# Fitting a helical minibinder to a DUF7079 protein

A protein surface that mixes exposed hydrocarbon with acidic side chains poses a double problem: a binder must cover the greasy part closely while giving the polar groups suitable partners. The DUF7079 domain-containing protein from Hypocreales presents such a site, with largely nonpolar helical faces beside an acidic loop.

Target sequence: MSNTEPLTEAEKEACICLSTLFLDSEMTSAKIATMAQSLHRLRLPVQQLDNMLRHELFPILYPNLINPAGVWDGFDETDLIARVNDRRAHPQNLLQTLGNNVAWVMLRSSVMSSWARVRETLGQLDRDTSPKRPCSLALDRSSTR

Starting minibinder, 69 residues: PDEPIEGETEEERERRRLKRLLTKIALHTFFHYLYYYLDEIDKNGSIAAILAIIELFKVFGETMKIILN

The two are predicted to dock like this:
Amino acid sequence: MSNTEPLTEAEKEACICLSTLFLDSEMTSAKIATMAQSLHRLRLPVQQLDNMLRHELFPILYPNLINPAGVWDGFDETDLIARVNDRRAHPQNLLQTLGNNVAWVMLRSSVMSSWARVRETLGQLDRDTSPKRPCSLALDRSSTR
Amino acid sequence: PDEPIEGETEEERERRRLKRLLTKIALHTFFHYLYYYLDEIDKNGSIAAILAIIELFKVFGETMKIILN
């Protein structure tokens, strides 16, 4: 899905939060939980977060995964937002797409392992905050039987 | 991640750190040349750059065999 519109405030926060998956530091259980809680509060669909991670953040940030002296304490937030907005405004050409796809296939494992843990925690938070009552008749008014 | 593995000797930890570093250097070098040759294809239609990419994958594969041995 191609999106050429500037990042919304919620999307900016999502980018900053998701960028921590690319830091040269350990992804502890505490960081996973903090990420999930932060992303949950933004109310963005998880599919949108998946797309932002795969197609917007990964092409920009994967070089940090292979930098021997990678950033470990946080990316510059203003610079990150500007780079994502610039990428949205300037569609990449075929060869850039090919190169980014090679990087994805070769380097996705650690990012996706951590992201899967975040997604699992997000799913738990969504279930815990969703009011589901045992009495389905009060909630299922579409059933006329 | 450089977290100690249970039962791991200090020597085994240092070898694991070295493998991680060498892997990063190999990957950094690989992508540097990959994008260089892709740019040559885009600008000049270079068949030599296509062949160089094929060789780049072969060299990277052999390099990883050495690192992980």

All structures and effects on binding described here come from computation, not from experiment.

The binder meets the target mainly through its first helix, with some help from its second. Each mutant is made from the running best, initially the starting design, and compared with it. Substitutions always belong to the binder.

## Leu27→Val + His28→Leu

Binder Leu27 rests against target Ile66 and Leu107, while its neighbour His28 only grazes that isoleucine. The pair of substitutions is predicted to impair binding severely, and no reliable bound arrangement emerges. Valine is shorter than leucine and less suited to a helix, which may matter, but its effect cannot be separated from the loss of histidine.

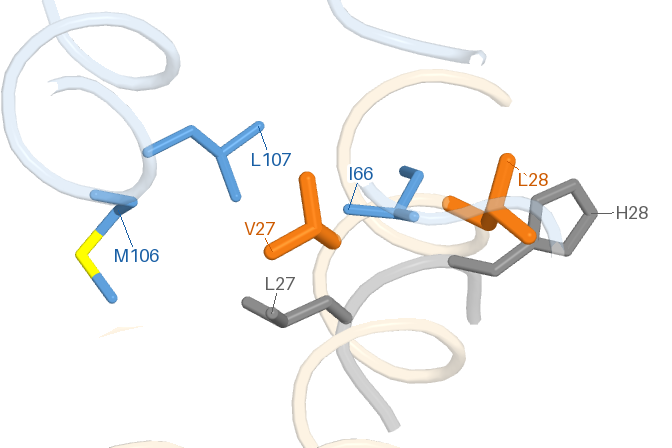
Leu27→Val + His28→Leu, with old side chains in gray, new ones in orange, and target Ile66, Met106 and Leu107 in blue. Each close-up shows one of several predicted models, with close polar atoms joined by dashes; the discussion ignores those that don't recur across predictions.

## Lys24→Gln + Leu34→Met

Binder Lys24 forms a salt bridge with target Asp24 and lies against target Ile66 and Pro68; Leu34 touches target Val102. This mutant comes out far behind in the prediction and cannot be placed with confidence. Neutral glutamine cannot preserve the charge pair, a plausible cost, though the more flexible methionine may contribute.

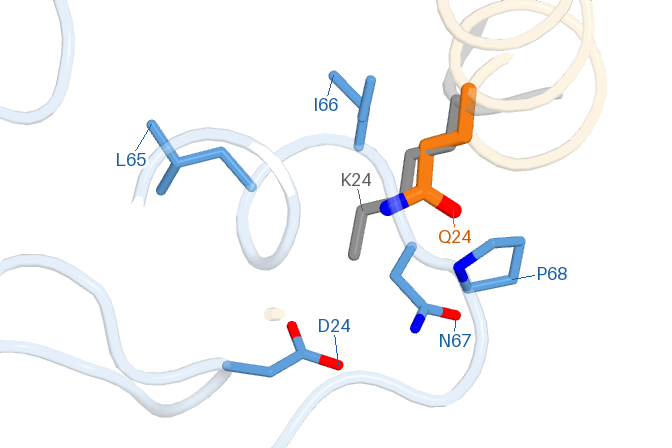
Lys24→Gln beside target Asp24, Ile66 and Pro68.

## Phe31→His + Asp42→Asn

Binder Phe31 nestles among target Tyr62, Ile66, Val102, Ala103, Met106 and Leu107, and Asp42 meets target Leu95. Together the substitutions are predicted to destabilize the complex greatly, leaving its geometry uncertain. A smaller, polar ring probably suits that greasy pocket poorly, although histidine is not tested alone.

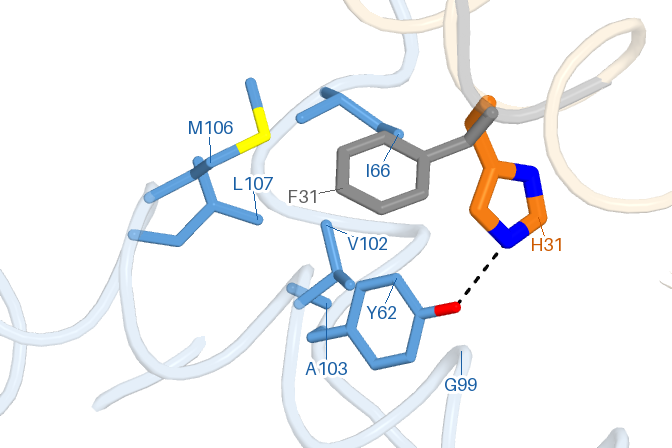
Phe31→His among target Tyr62, Ile66, Val102 and Met106.

## Glu62→Lys

Glu62, on the binder's second helix, has no lasting contact with the target. Reversing its charge is predicted to improve binding, and Lys62 joins the running best. The lysine has no steady partner on the target either, so contacts do not explain the gain.

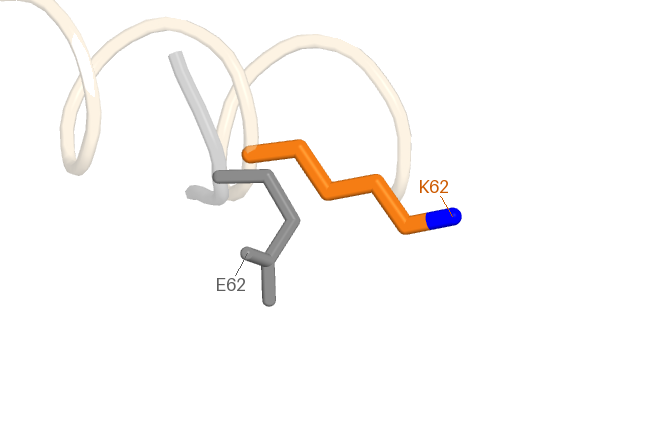
Glu62→Lys, with no target residue near enough to draw.

## Phe31→Met

In the running best, the Phe31 ring contacts target Tyr62, Val102, Ala103, Met106 and Leu107. Methionine here is predicted to impair binding sharply, and no dependable complex is found. Because this substitution stands alone, it suggests that a nonpolar side chain is not enough: the pocket seems to need the shape of a phenyl ring.

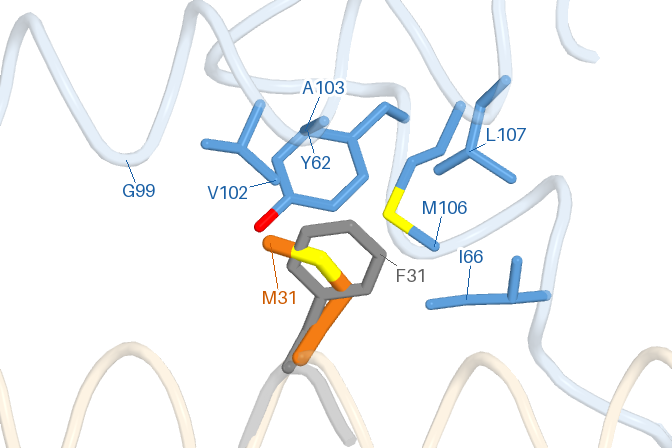
Phe31→Met amid target Tyr62, Val102, Met106 and Leu107.

## Lys24→Pro + Phe57→Leu

Binder Lys24 pairs with target Asp24, while Phe57 reaches from the second helix to target Val102. The prediction puts this mutant far behind, without a trustworthy placement. Proline removes the charge and lacks the backbone hydrogen that a helix uses for bonding. Either could hurt, as could the smaller residue at position 57.

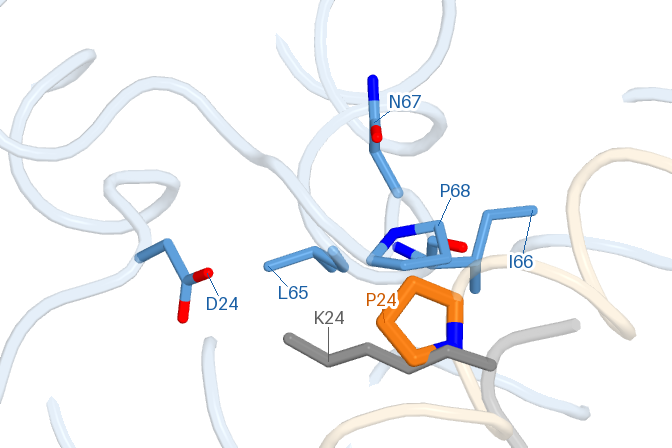
Lys24→Pro, overlaid on the earlier design's pose, near target Asp24, Ile66 and Pro68.

## Ile25→Tyr + Leu27→Ile

Binder Ile25 just brushes target Pro68, and Leu27 sits against target Ile66 and Leu107. These substitutions are predicted to destabilize the complex strongly, and the new contacts remain unresolved. Isoleucine branches closer to the backbone than leucine and may fit position 27 badly, but this mutant alone cannot rule out the tyrosine.

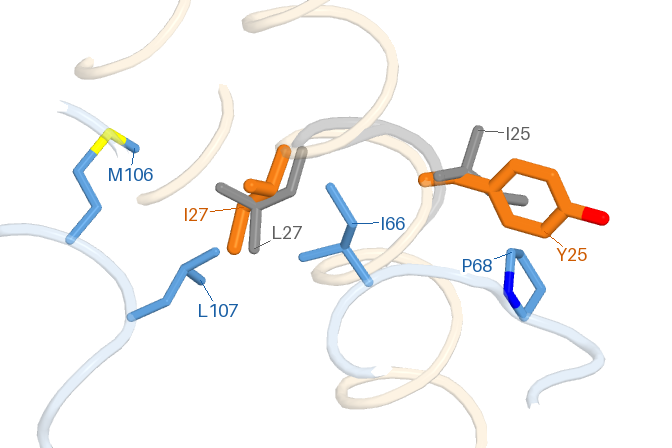
Ile25→Tyr + Leu27→Ile facing target Ile66, Pro68 and Leu107.

## Leu38→Ile

Further along the binder's first helix, Leu38 leans on target Leu95. Its isomer comes out behind in the prediction. Ile38 still reaches that leucine, but binder Ile41 no longer does, suggesting that moving one branch point can disturb packing a helical turn away.

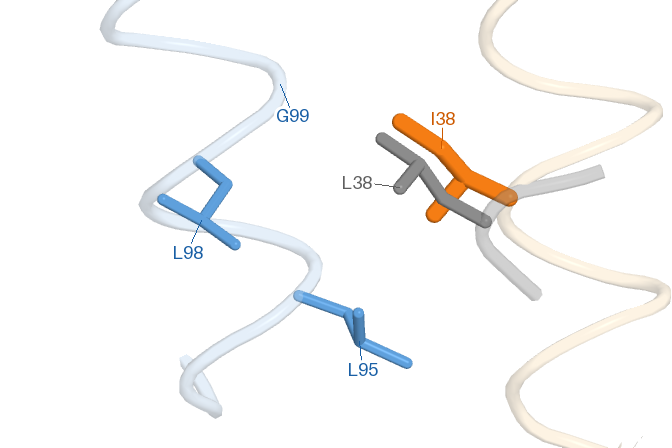
Leu38→Ile next to target Leu95, Leu98 and Gly99.

## Lys24→Pro + Phe30→Ala

Binder Lys24 supplies the salt bridge to target Asp24, and Phe30 covers target Met106. Replacing both is predicted to impair binding heavily, with no clear docking arrangement. A distorted helix, a lost charge pair and a missing aromatic surface are all possible causes.

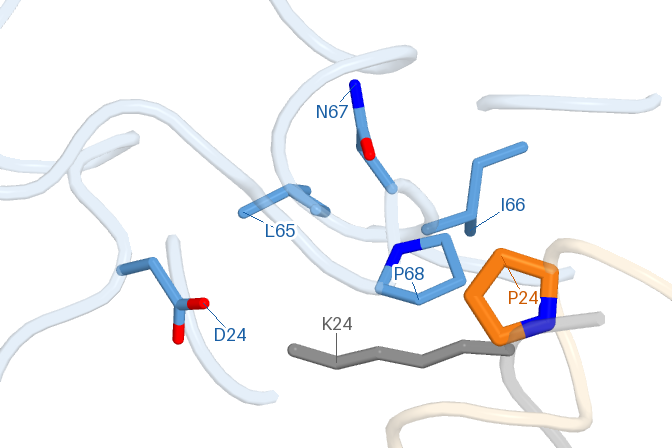
Lys24→Pro, superimposed on the earlier design's pose, beside target Asp24 and Pro68.

## Pro1→Asn

Pro1, at the tip of the binder's opening loop, touches target Ser25. The mutant comes out about level in the prediction, so the running best keeps proline. Asn1 makes no persistent contact, which suggests that this terminal touch is worth little.

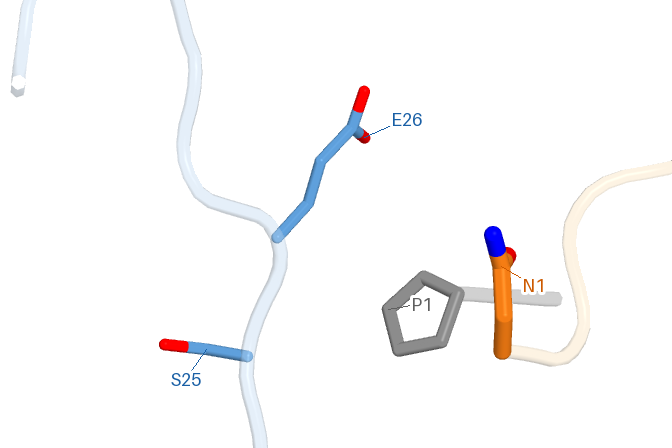
Pro1→Asn near target Ser25 and Glu26.

## Ile25→Tyr + Tyr35→Leu

Binder Ile25 skims target Pro68. Tyr35 lies over target Gly99 and hydrogen-bonds to target Tyr62 and Asn100, as well as to the backbone of Gly99 and Asn100. The combination is predicted to stabilize the complex, and both substitutions are carried forward.

Tyr25 now presses on target Pro68, Leu35 scarcely reaches target Tyr62, and Phe31 regains contact with target Ile66. Aromatic rings often sit well against proline, so better packing may outweigh the lost hydrogen bonds, though neither substitution can take sole credit. Tolerance of Tyr25 here also casts suspicion on Leu27→Ile in the earlier pairing.

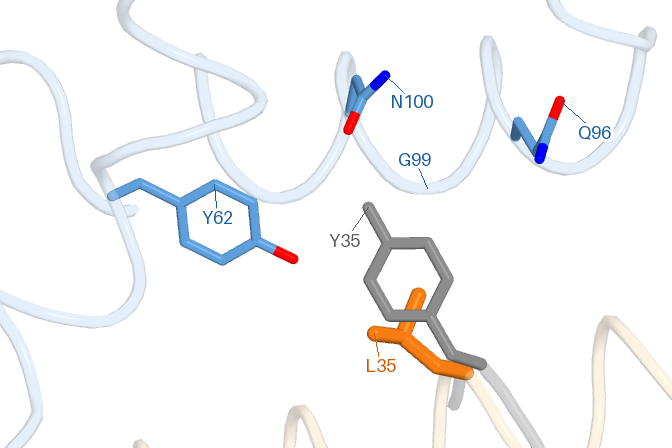
Tyr35→Leu opposite target Tyr62, Gly99 and Asn100.

## Phe30→Arg + Ile41→Ala

Binder Phe30 lies on target Met106, and Ile41 on target Leu95. This mutant falls far behind in the prediction and yields no credible bound structure. Placing a charge against methionine while shortening another nonpolar side chain probably weakens two separate patches.

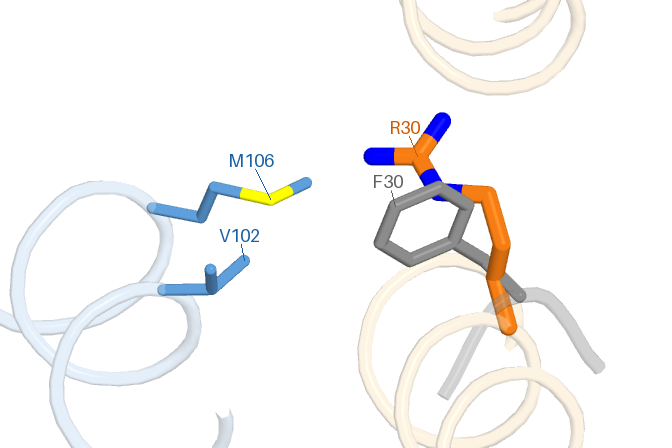
Phe30→Arg, mapped onto the earlier design's pose, by target Val102 and Met106.

## Leu34→Phe + Leu35→Asn

Binder Leu34 contacts target Val102, while Leu35 makes only a glancing approach to target Tyr62. The two substitutions are predicted to improve binding, and both enter the running best.

Phe34 spans target Val102 and Gly99, where the absence of a side chain plausibly leaves room for a ring. Asn35 restores a hydrogen bond to target Tyr62. The gain could come from broader packing, the polar link, or both.

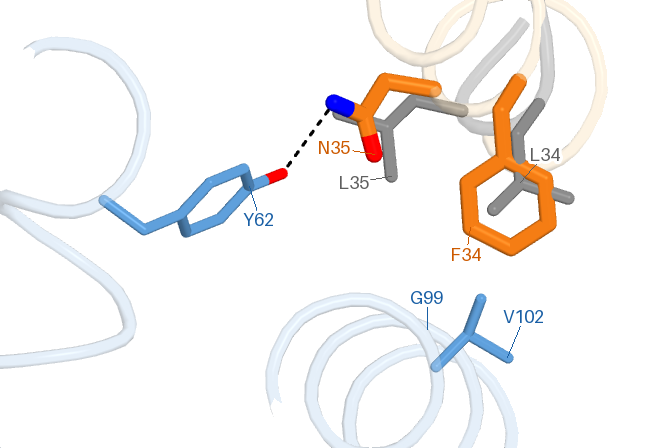
Leu34→Phe + Leu35→Asn against target Tyr62, Gly99 and Val102.

## Phe31→Trp + Ile41→Val

Binder Phe31 occupies the pocket bordered by target Tyr62, Ile66 and Met106, and Ile41 touches target Leu95. The changes are predicted to destabilize the complex severely, leaving the binder's position in doubt. Tryptophan may be too bulky for the pocket, while valine may be too short to reach its partner.

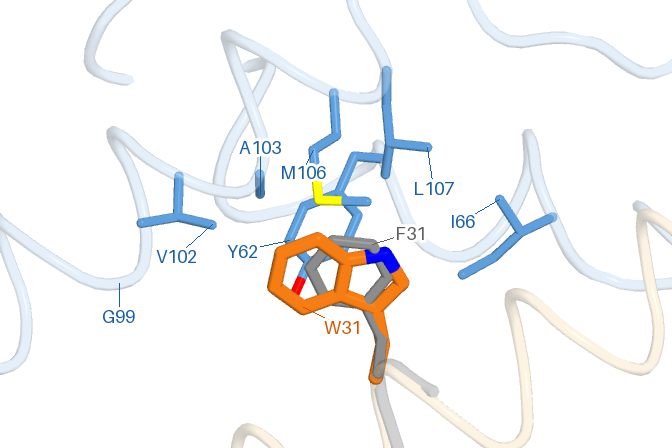
Phe31→Trp surrounded by target Tyr62, Ile66, Ala103 and Met106.

## Phe34→Asn + Phe60→Gly

Binder Phe34 covers target Gly99 and Val102; Phe60, on the second helix, meets target Met106. Without these rings, the mutant comes out far behind in the prediction and has no convincing fit. Lost nonpolar surface is a likely reason, and glycine may also loosen its helix.

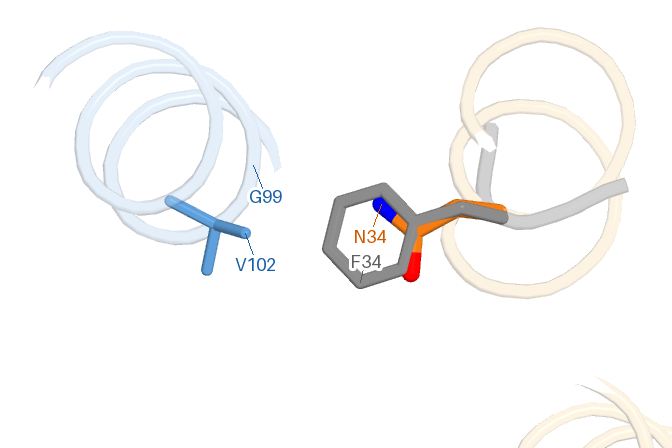
Phe34→Asn over target Gly99 and Val102.

## Lys24→Thr + Phe31→Asn

Binder Lys24 now contributes just its salt bridge to target Asp24, while Phe31 still fills the pocket around target Ala103. This pair is predicted to impair binding greatly, and new contacts cannot be assigned reliably. The result fits the sensitivity of position 31, although losing the charge pair may add to it.

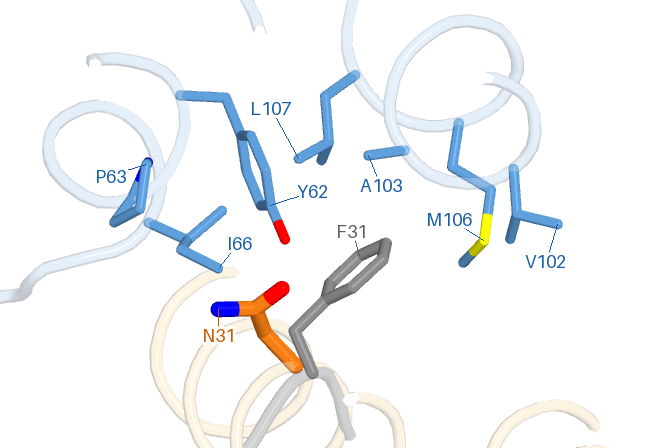
Phe31→Asn, placed on the earlier design's pose, among target Tyr62, Ile66 and Met106.

## Leu38→Thr

Binder Leu38 remains in contact with target Leu95. Threonine in its place is predicted to destabilize the complex. Thr38 hardly reaches the target leucine, so the shorter, more polar side chain probably leaves that surface poorly covered.

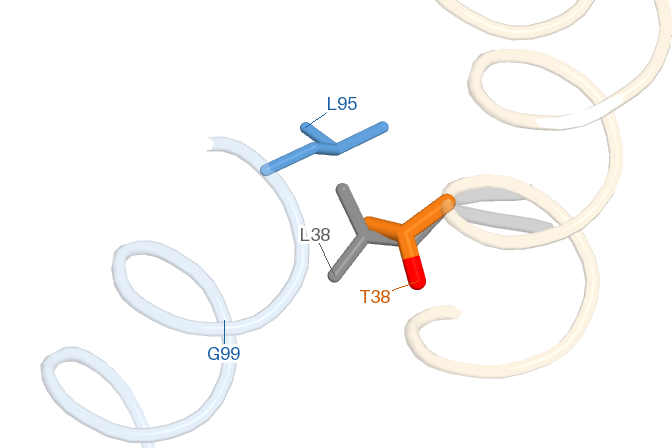
Leu38→Thr beside target Leu95 and Gly99.

## Glu3→Leu + Leu38→Tyr

Glu3, in the binder's opening loop, lies near the like charge of target Glu26, and Leu38 rests on target Leu95. The mutant comes out behind in the prediction.

Leu3 removes the charge repulsion but only brushes target Glu26. Tyr38 contacts target Leu95 and Gly99 and hydrogen-bonds to that leucine's backbone, yet binder Ile41 loses its hold on the same leucine. That loss echoes Leu38→Ile and may outweigh the new contacts, though position 3 could share responsibility.

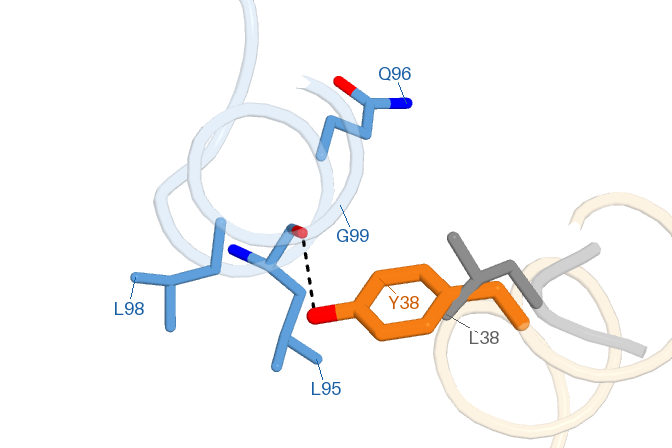
Leu38→Tyr alongside target Leu95, Gln96, Leu98 and Gly99.

## The resulting design

The overall best carries Ile25→Tyr + Leu34→Phe + Tyr35→Asn + Glu62→Lys. It comes out far ahead of the starting design in the prediction, with a confidently modelled interface.

Final sequence: PDEPIEGETEEERERRRLKRLLTKYALHTFFHYFNYYLDEIDKNGSIAAILAIIELFKVFGKTMKIILN

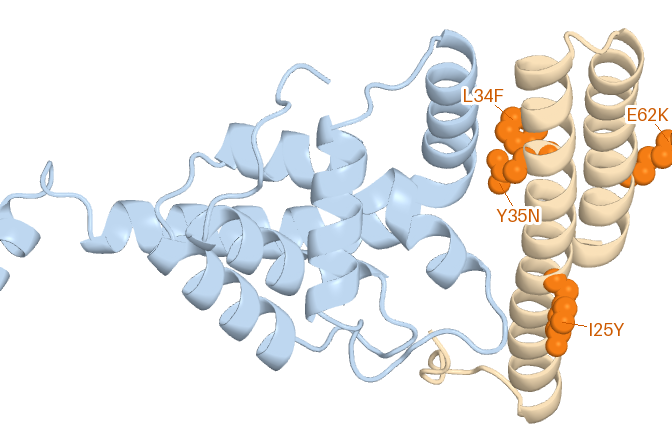
The final complex, with the target pale blue, the binder pale orange, and side chains that differ from the start as orange spheres.

## What this target wants from a binder

The predictions favor a closely fitted nonpolar helix face centred on binder Phe31, where even methionine is a poor replacement. Around it, they favor Leu27 against target Ile66 and Leu107, and Phe30 and Phe60 against target Met106, although that evidence comes from paired substitutions. At the far end, binder Leu38 and Ile41 share target Leu95, and leucine fares best of the residues tried at position 38.

The favored design also sets aromatic Tyr25 on target Pro68 and Phe34 over target Gly99 and Val102. Its polar residues have specific partners: Lys24 pairs with target Asp24, Asn35 hydrogen-bonds to target Tyr62, and Asp42 to target Asn93. Lysine is preferred to glutamate at binder position 62, for reasons the contacts leave open.

The predictions argue against proline or glycine within the helices, small or polar replacements for the contacting phenylalanines, and side chains that branch near the backbone at binder positions 27 and 38. They favor added packing that leaves neighbouring contacts intact.